Our target is a HEPN domain-containing protein from Larkinella, possibly just one domain of it. Its sequence is: MFESIRSYFRLNRLAKAIYEAQQNQYPTFVQAAQACHKLIRKTRKDYSIVKHQQDEVYWVVRAKSAKALAQEGHTIL

We start from this antibody Fv: VH: EVQLQQSGAELVRPGASVKLSCTASGFTLTNKYMHWVKQRPEQGLEWIGRIYPGNGKTEYDPSFQGKATITADTSSNTAYLELSSLTSEDTAVYYCTRPKVKPGNYKFYWGQGTSVTVSS VL: DIQMTQSPASLSASVGETVTITCRASGNIFNNLAWYQQKQGKSPQLLVYNANKLADGVPSRFSGSGSGTQYSLKINSLQPEDFGSYYCQHGLLLYPWTFGGGTKLEVK

Structure prediction before any mutation:
């Protein structure tokens, strides 16, 4: 019961994080950093840069999403 | 050029085990997930699990716990799928696959598949 | 865990027709949905990712749509090379992966 509920919430958080990440993908760290700074200035909210575990892609996401992605093995930069 | 080359077809008896291989060329497996997928005749695709060869970490679909064992050998750039206690339900084509993510361009590499036939 | 219900299981159509294949998820999958094409005797090939993004090299007559729990693949003006099997998949960048049951698209 508790493991099924925990698994549901983990998958839900991860699915939302992946959806967000896929809206803000960049091929280089420099491009991601520029986008991240722009988003922080525009929205006044915290954003993080996350590197895909395997491939050269950089995501710009909210801190909660970055945590979910890091638990999957991606790297918060 | 990236390729995933799988081992040849297997004809095996019920109760035996079989170990299939998937060798990568054009990239190094060590820091890439390799996935395994099962396809029974005239049936859909089923995800078996994946391995991260650099540390040997695996994840399995619950329905394959105790049936499948995924391993890798980074020195030969090869992933393996072992199937135990074979039954007729294990008769299928088995694929290895590696998804590659790029901004605006996703590319998935699939092996050619290995046919396993379990026959008494 | 998420279950994918794909329909129809089989479909007959002629070259030049437009067809639609659907997938329903047992819960919200937030556009984490891919479509694959598989020709007889071949490995699956990615058509669509993120519900509506075409993979590189895929003709524009293919389109994906949907959100939440309902997703569709549309093939406009079928070509002879489009006949084969189609699968939806949840979990492209997350696990476990779950596939729909497939749709066999046959020439009428």

Residues are numbered sequentially along each chain, and those without a VH or VL label belong to the target. Every structure and outcome here is a model's prediction, untested by experiment.

VL lies along a target helix, with VL Phe30, Leu93 and Leu94 covering the stretch from Asn12 to Ile18. Further along, VL Asn50 and VH Tyr106 hydrogen-bond to Gln22. VH holds the loop from His52 to Asp55 and forms two salt bridges, VH Arg98 with Asp55 and VH Arg50 with Glu72. This is our first working design, and each variant is compared with the working design of the moment.

## VH 106 and VL 93

If we change VH Tyr106 to Asn and VL Leu93 to Ile, the antibody is predicted to bind far less strongly. The tyrosine hydrogen-bonds to Gln22, and the leucine rests on Ile18. Asparagine may be too short, or isoleucine the wrong shape, but the model cannot place this variant reliably, so we cannot tell.

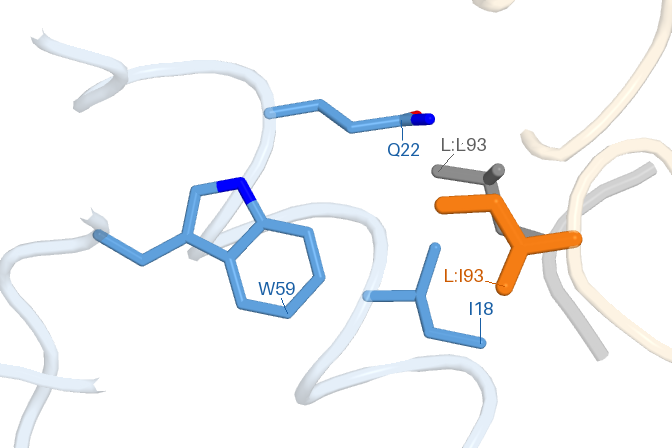
VL Leu93 to Ile near Ile18, Gln22 and Trp59, with the old side chain gray, the new one orange and the target's residues blue. In every panel, a dashed line is a polar contact in that particular model; the text counts only contacts that most of the models share.

## VH 33 and VL 30

Changing VH Tyr33 to Phe and VL Phe30 to Ser greatly weakens predicted binding. The tyrosine lies against Gln53 and Gln54, while the original phenylalanine covers Asn12, Ala15 and Lys16. Again we have no trustworthy structure, though losing a whole ring seems likelier to matter than losing a hydroxyl.

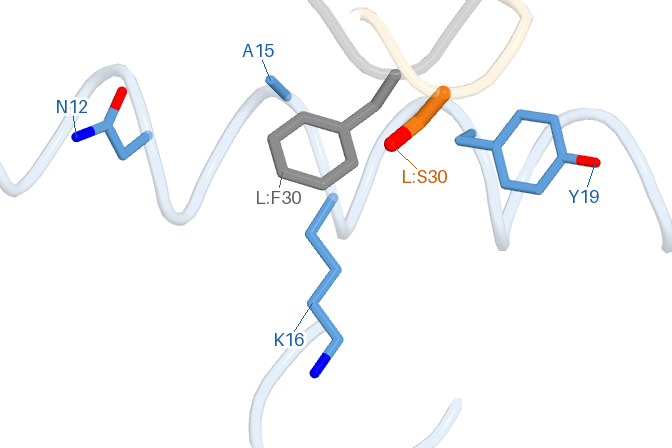
VL Phe30 to Ser, with Asn12, Ala15, Lys16 and Tyr19.

## VH 101 and VL 30

The variant bearing VH Val101 to Ala and VL Phe30 to Asp falls far below the working design in predicted binding. The valine touches His52 and Val57, and its backbone bonds to Asp55. No dependable arrangement emerges, but both replacements remove nonpolar surface, a plausible cost. We keep the starting design.

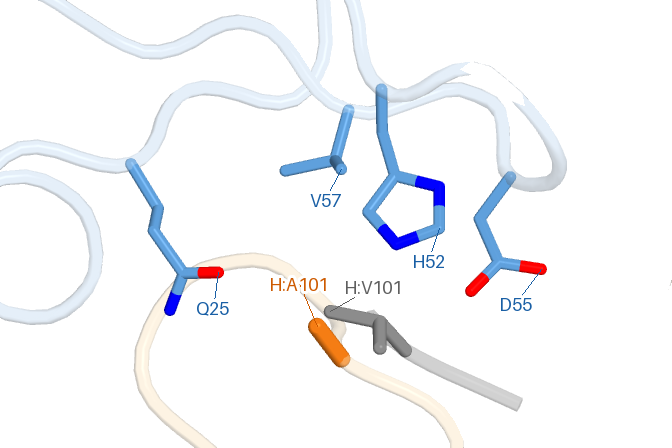
VH Val101 to Ala, with Gln25, His52, Asp55 and Val57.

## VH 50 and VH 100

Replacing VH Arg50 with Gln and VH Lys100 with Asn compromises predicted affinity. Neutral glutamine gives up the salt bridge to Glu72, while VH 100 only grazes Asp55 either way. VH Lys32 gains a bridge to Asp55, and VH Val101 shifts from Val57 toward Asp55. Removing two positive charges near acidic residues may explain the loss.

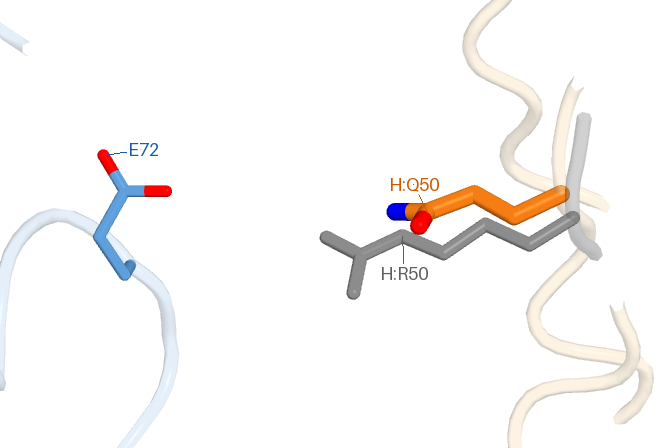
VH Arg50 to Gln, with Glu72.

## VH 31 and VH 33

Next come VH Asn31 to Val and VH Tyr33 to Phe, which hurt modelled binding. Valine loses a faint contact with Gln53 and Gln54. Phenylalanine still lies against both, but its backbone no longer bonds to Gln54, perhaps because the loop shifts. This milder loss with the same VH Phe33 points toward VL Ser30 in the earlier collapse.

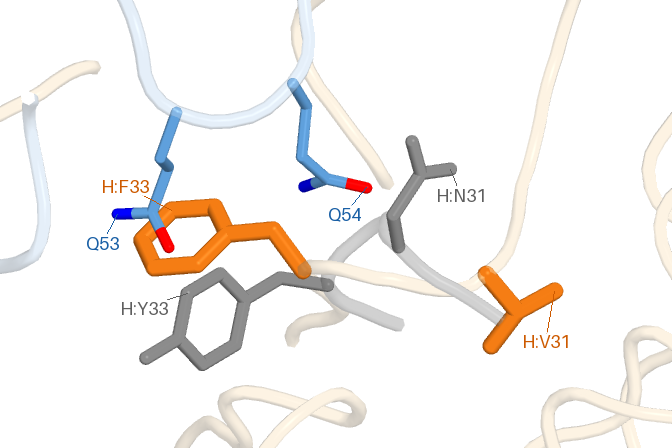
VH Tyr33 to Phe and VH Asn31 to Val, with Gln53 and Gln54.

## VH 100 and VH 104

If we change VH Lys100 to Arg and VH Gly104 to Asn, the antibody is expected to bind more strongly. Before and after, these positions merely brush Asp55 and Gln25, respectively, so the contacts do not explain the gain. Replacing glycine might steady CDR-H3. Both replacements enter the working design.

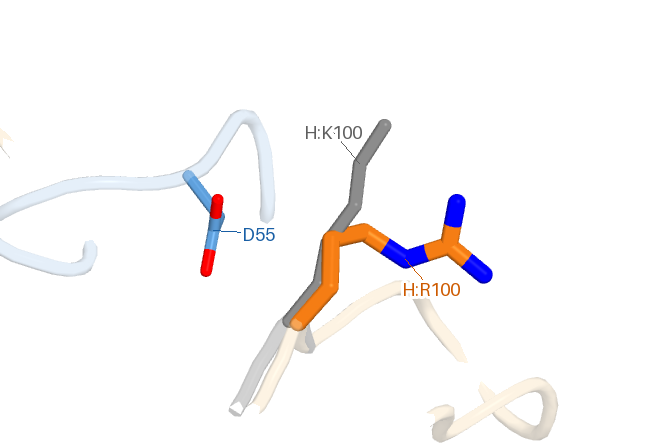
VH Lys100 to Arg, with Asp55.

## VH 99 and VL 32

Changing VH Pro99 to Leu and VL Asn32 to Gln strengthens predicted binding. The asparagine bonds to the backbone of Ala15, whereas the longer glutamine lies across Ala15 and Ile18 and reaches Gln22 for a hydrogen bond. The leucine only skims Gln54 and Asp55.

The gain comes despite losing the VH Arg50 bridge to Glu72, the VH Val101 contact with Val57 and a bond from VH Tyr106 to Gln25. Glutamine's reach is a tempting explanation, but it is not tested alone. We carry both forward.

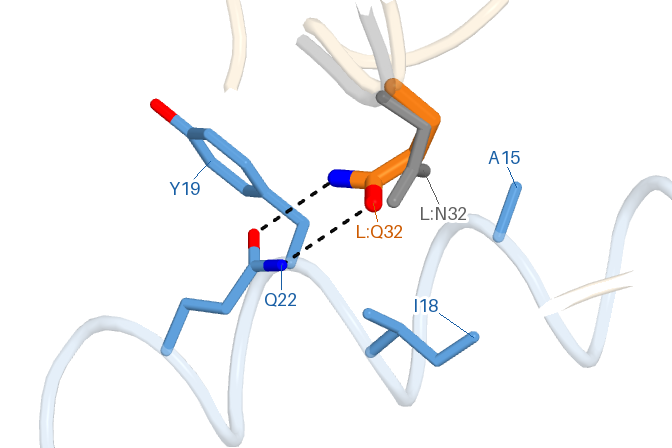
VL Asn32 to Gln, with Ala15, Ile18, Tyr19 and Gln22.

## VH 101 and VL 31

The variant bearing VH Val101 to Ile and VL Asn31 to Lys performs about like the working design in the model. Isoleucine keeps the His52 contact and the backbone bond, and also presses on Asp55 and Val57. Lysine sits against Tyr19 just as asparagine does. The extra packing brings no net gain, so neither is adopted here.

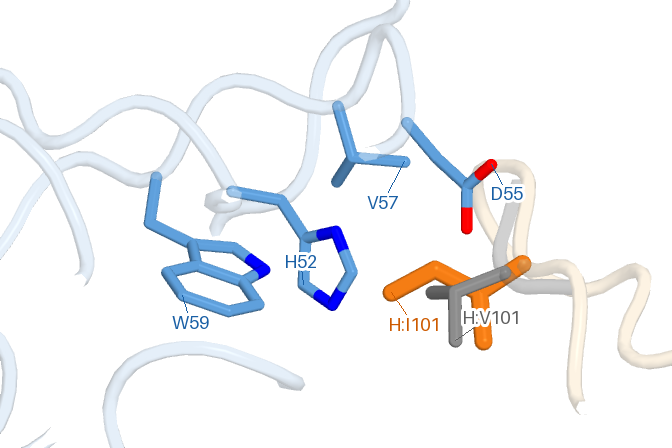
VH Val101 to Ile, with His52, Asp55, Val57 and Trp59.

## VH 99 and VL 30

Replacing VH Leu99 with Ala and VL Phe30 with Tyr lowers predicted affinity. Alanine stays on the fringe of Gln54 and Asp55. The tyrosine ring keeps Ala15 and Lys16 but trades Asn12 for Tyr19, while the start of VL picks up Ser7 and Leu11. The hydroxyl may be unwelcome, or alanine may support its loop less well.

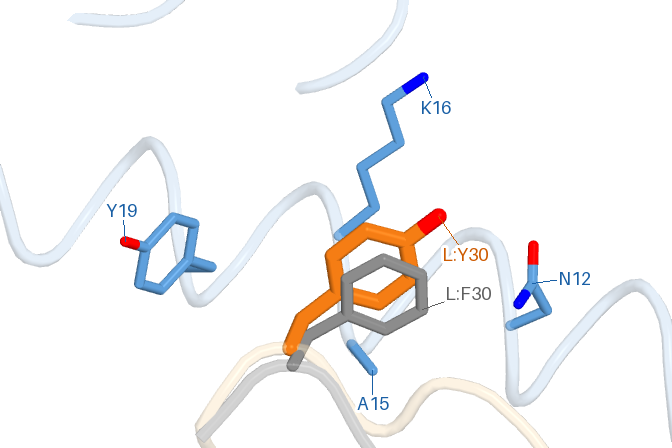
VL Phe30 to Tyr, with Asn12, Ala15, Lys16 and Tyr19.

## VH 104 and VL 94

Now we evaluate VH Asn104 to Gly and VL Leu94 to Met, which hurt computed binding. In the working design, the asparagine now hydrogen-bonds to Gln25, and glycine gives that up. Methionine adds Leu11 to the leucine's contacts with Leu14, Ala15 and Ile18, but VH Lys32 and Tyr52 stop packing against the target loop. Both replacements add flexibility, which may outweigh the wider coverage.

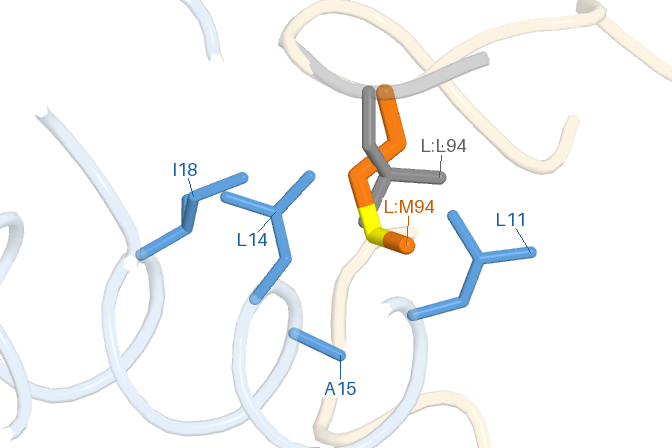
VL Leu94 to Met, with Leu11, Leu14, Ala15 and Ile18.

## VH 101 and VH 108

If we change VH Val101 to Ile and VH Phe108 to Met, the antibody is predicted to bind more strongly. Isoleucine again extends the packing to Asp55 and Val57, while VH 108 has no lasting target contact in either form. The same isoleucine gave no gain alongside VL Lys31, so either methionine helps indirectly or that lysine masked a benefit. Both replacements join the working design.

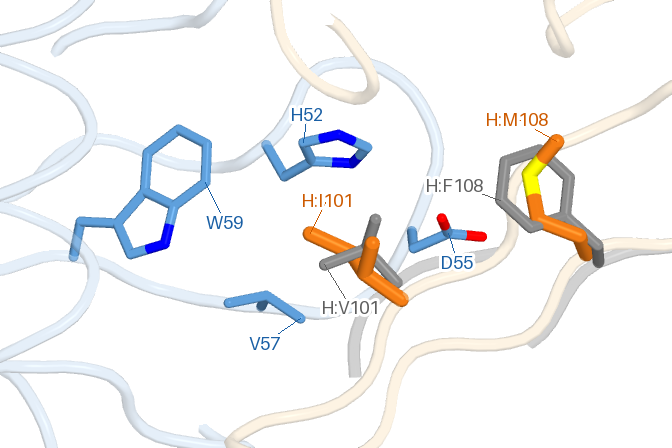
VH Val101 to Ile and VH Phe108 to Met, with His52, Asp55, Val57 and Trp59.

## VH 50 and VH 104

Changing VH Arg50 to Pro and VH Asn104 to Gln weakens predicted binding. The arginine has already left Glu72, and proline touches nothing steadily either. Glutamine loses only a light contact with Gln25. The contacts explain little, but proline may distort the strand leading into CDR-H2.

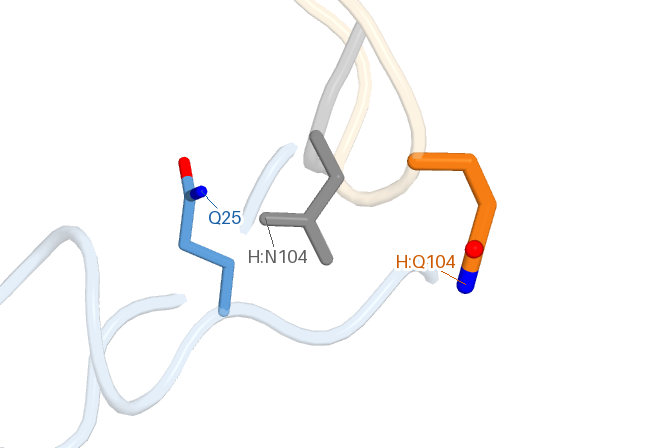
VH Asn104 to Gln, with Gln25.

## VH 33 and VH 101

The variant bearing VH Tyr33 to Leu and VH Ile101 to Tyr underperforms the working design in predicted binding. Leucine preserves the packing and backbone bond at Gln54. The new tyrosine keeps isoleucine's packing and adds hydrogen bonds to Gln25 and Trp59, but the backbone bond to Asp55 disappears, as does VH Tyr52's contact with Gln53. The bulky ring may push the loops out of position.

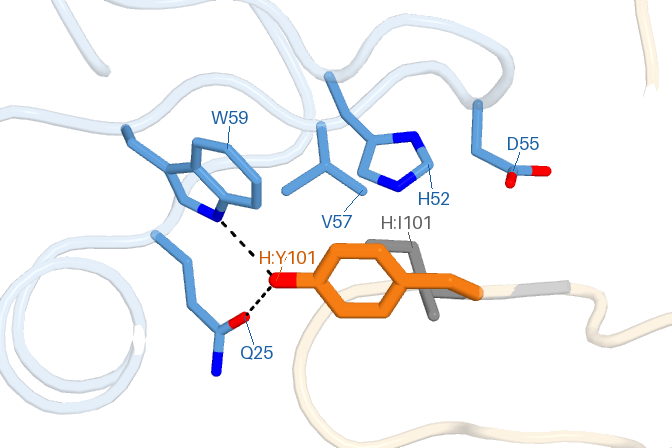
VH Ile101 to Tyr, with Gln25, His52, Asp55, Val57 and Trp59.

## VL 28 and VL 94

Replacing VL Asn28 with Lys and VL Leu94 with Tyr leaves predicted affinity about the same. VL 28 hardly reaches Asn12 either way. Tyrosine covers Leu11, Leu14, Ala15 and Ile18, as the leucine now does, suggesting that this patch has room for a ring. The working design stays.

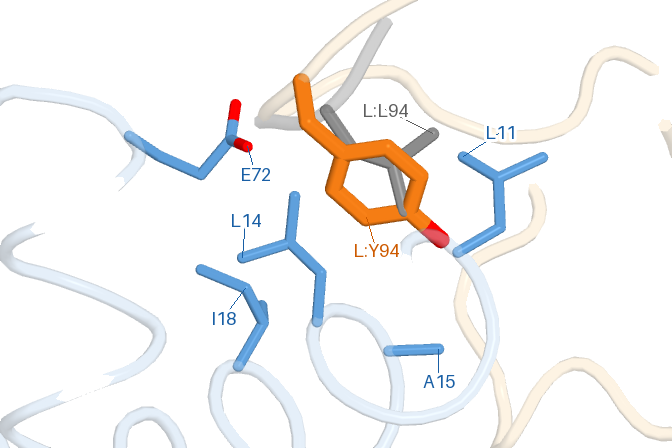
VL Leu94 to Tyr, with Leu11, Leu14, Ala15, Ile18 and Glu72.

## VH 106 and VL 95

We turn to VH Tyr106 to Trp and VL Tyr95 to His, which hurt modelled binding. Tryptophan leans on Gln22 without the tyrosine's hydrogen bond. Histidine retains the backbone bond to Arg10, and VL Leu93 gains contact with Trp59. The missing bond to Gln22 is a likely cause, though histidine may share the blame.

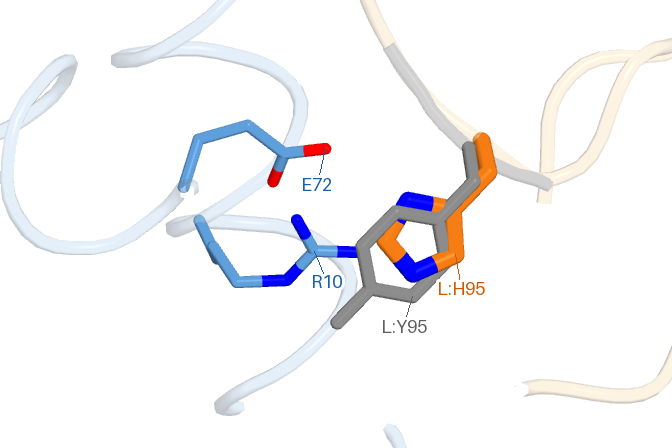
VL Tyr95 to His, with Arg10 and Glu72.

## VH 100 and VH 104 revisited

If we change VH Arg100 to Lys and VH Asn104 to Lys, the antibody is expected to bind about as strongly. VH 100 still just brushes Asp55. VH 104 drifts off Gln25, while the backbone of VH Pro103 gains a bond to it. Neither arginine nor asparagine seems uniquely required, and we keep the working design.

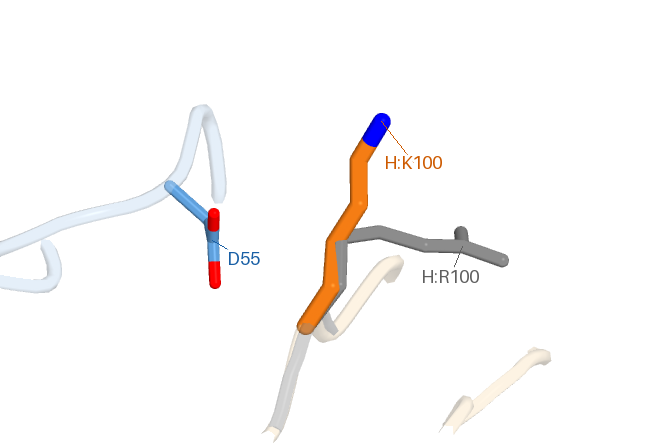
VH Arg100 to Lys, with Asp55.

## What this target asks for

The best design overall is the one completed by VH Ile101 and Met108. It also carries VH Leu99, Arg100 and Asn104 and VL Gln32. It is predicted to bind far better than the start, with a confidently modelled interface.

Its sequence is: VH: EVQLQQSGAELVRPGASVKLSCTASGFTLTNKYMHWVKQRPEQGLEWIGRIYPGNGKTEYDPSFQGKATITADTSSNTAYLELSSLTSEDTAVYYCTRLRIKPNNYKMYWGQGTSVTVSS VL: DIQMTQSPASLSASVGETVTITCRASGNIFNQLAWYQQKQGKSPQLLVYNANKLADGVPSRFSGSGSGTQYSLKINSLQPEDFGSYYCQHGLLLYPWTFGGGTKLEVK

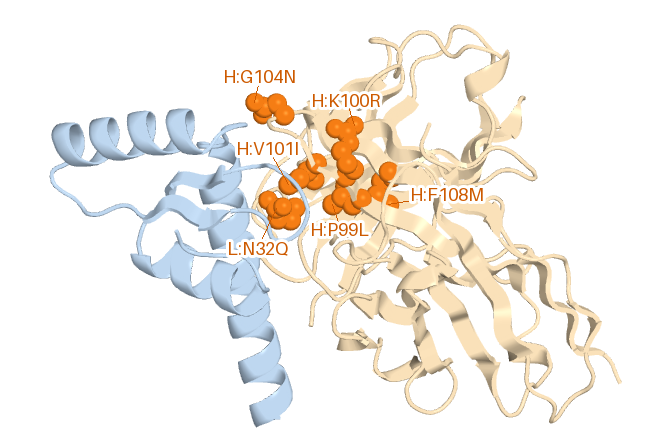
The final complex, with the target pale blue, the binder pale orange and side chains that differ from the start as orange spheres.

Because replacements come in pairs, preferences at single positions are inferences. Along the helix, the predictions favor nonpolar cover: phenylalanine at VL 30, leucine at VL 93, and leucine or tyrosine at VL 94. Around Gln22 they favor hydrogen-bonding partners, namely VH Tyr106, VL Asn50 and VL Gln32.

At the target loop, they favor a medium, branched side chain at VH 101 that preserves the backbone bond to Asp55. VH Arg98 supplies the salt bridge, VH Tyr33 holds Gln54, and VH Pro103 rests against Gln25 through Pro27. The bridge to Glu72 appears dispensable.

The predictions argue against small polar residues at VL 30, alanine or tyrosine at VH 101, glycine at VH 104, proline at VH 50, and giving up VH Tyr106's bond to Gln22. On this target, added contacts alone do not reliably improve predicted binding.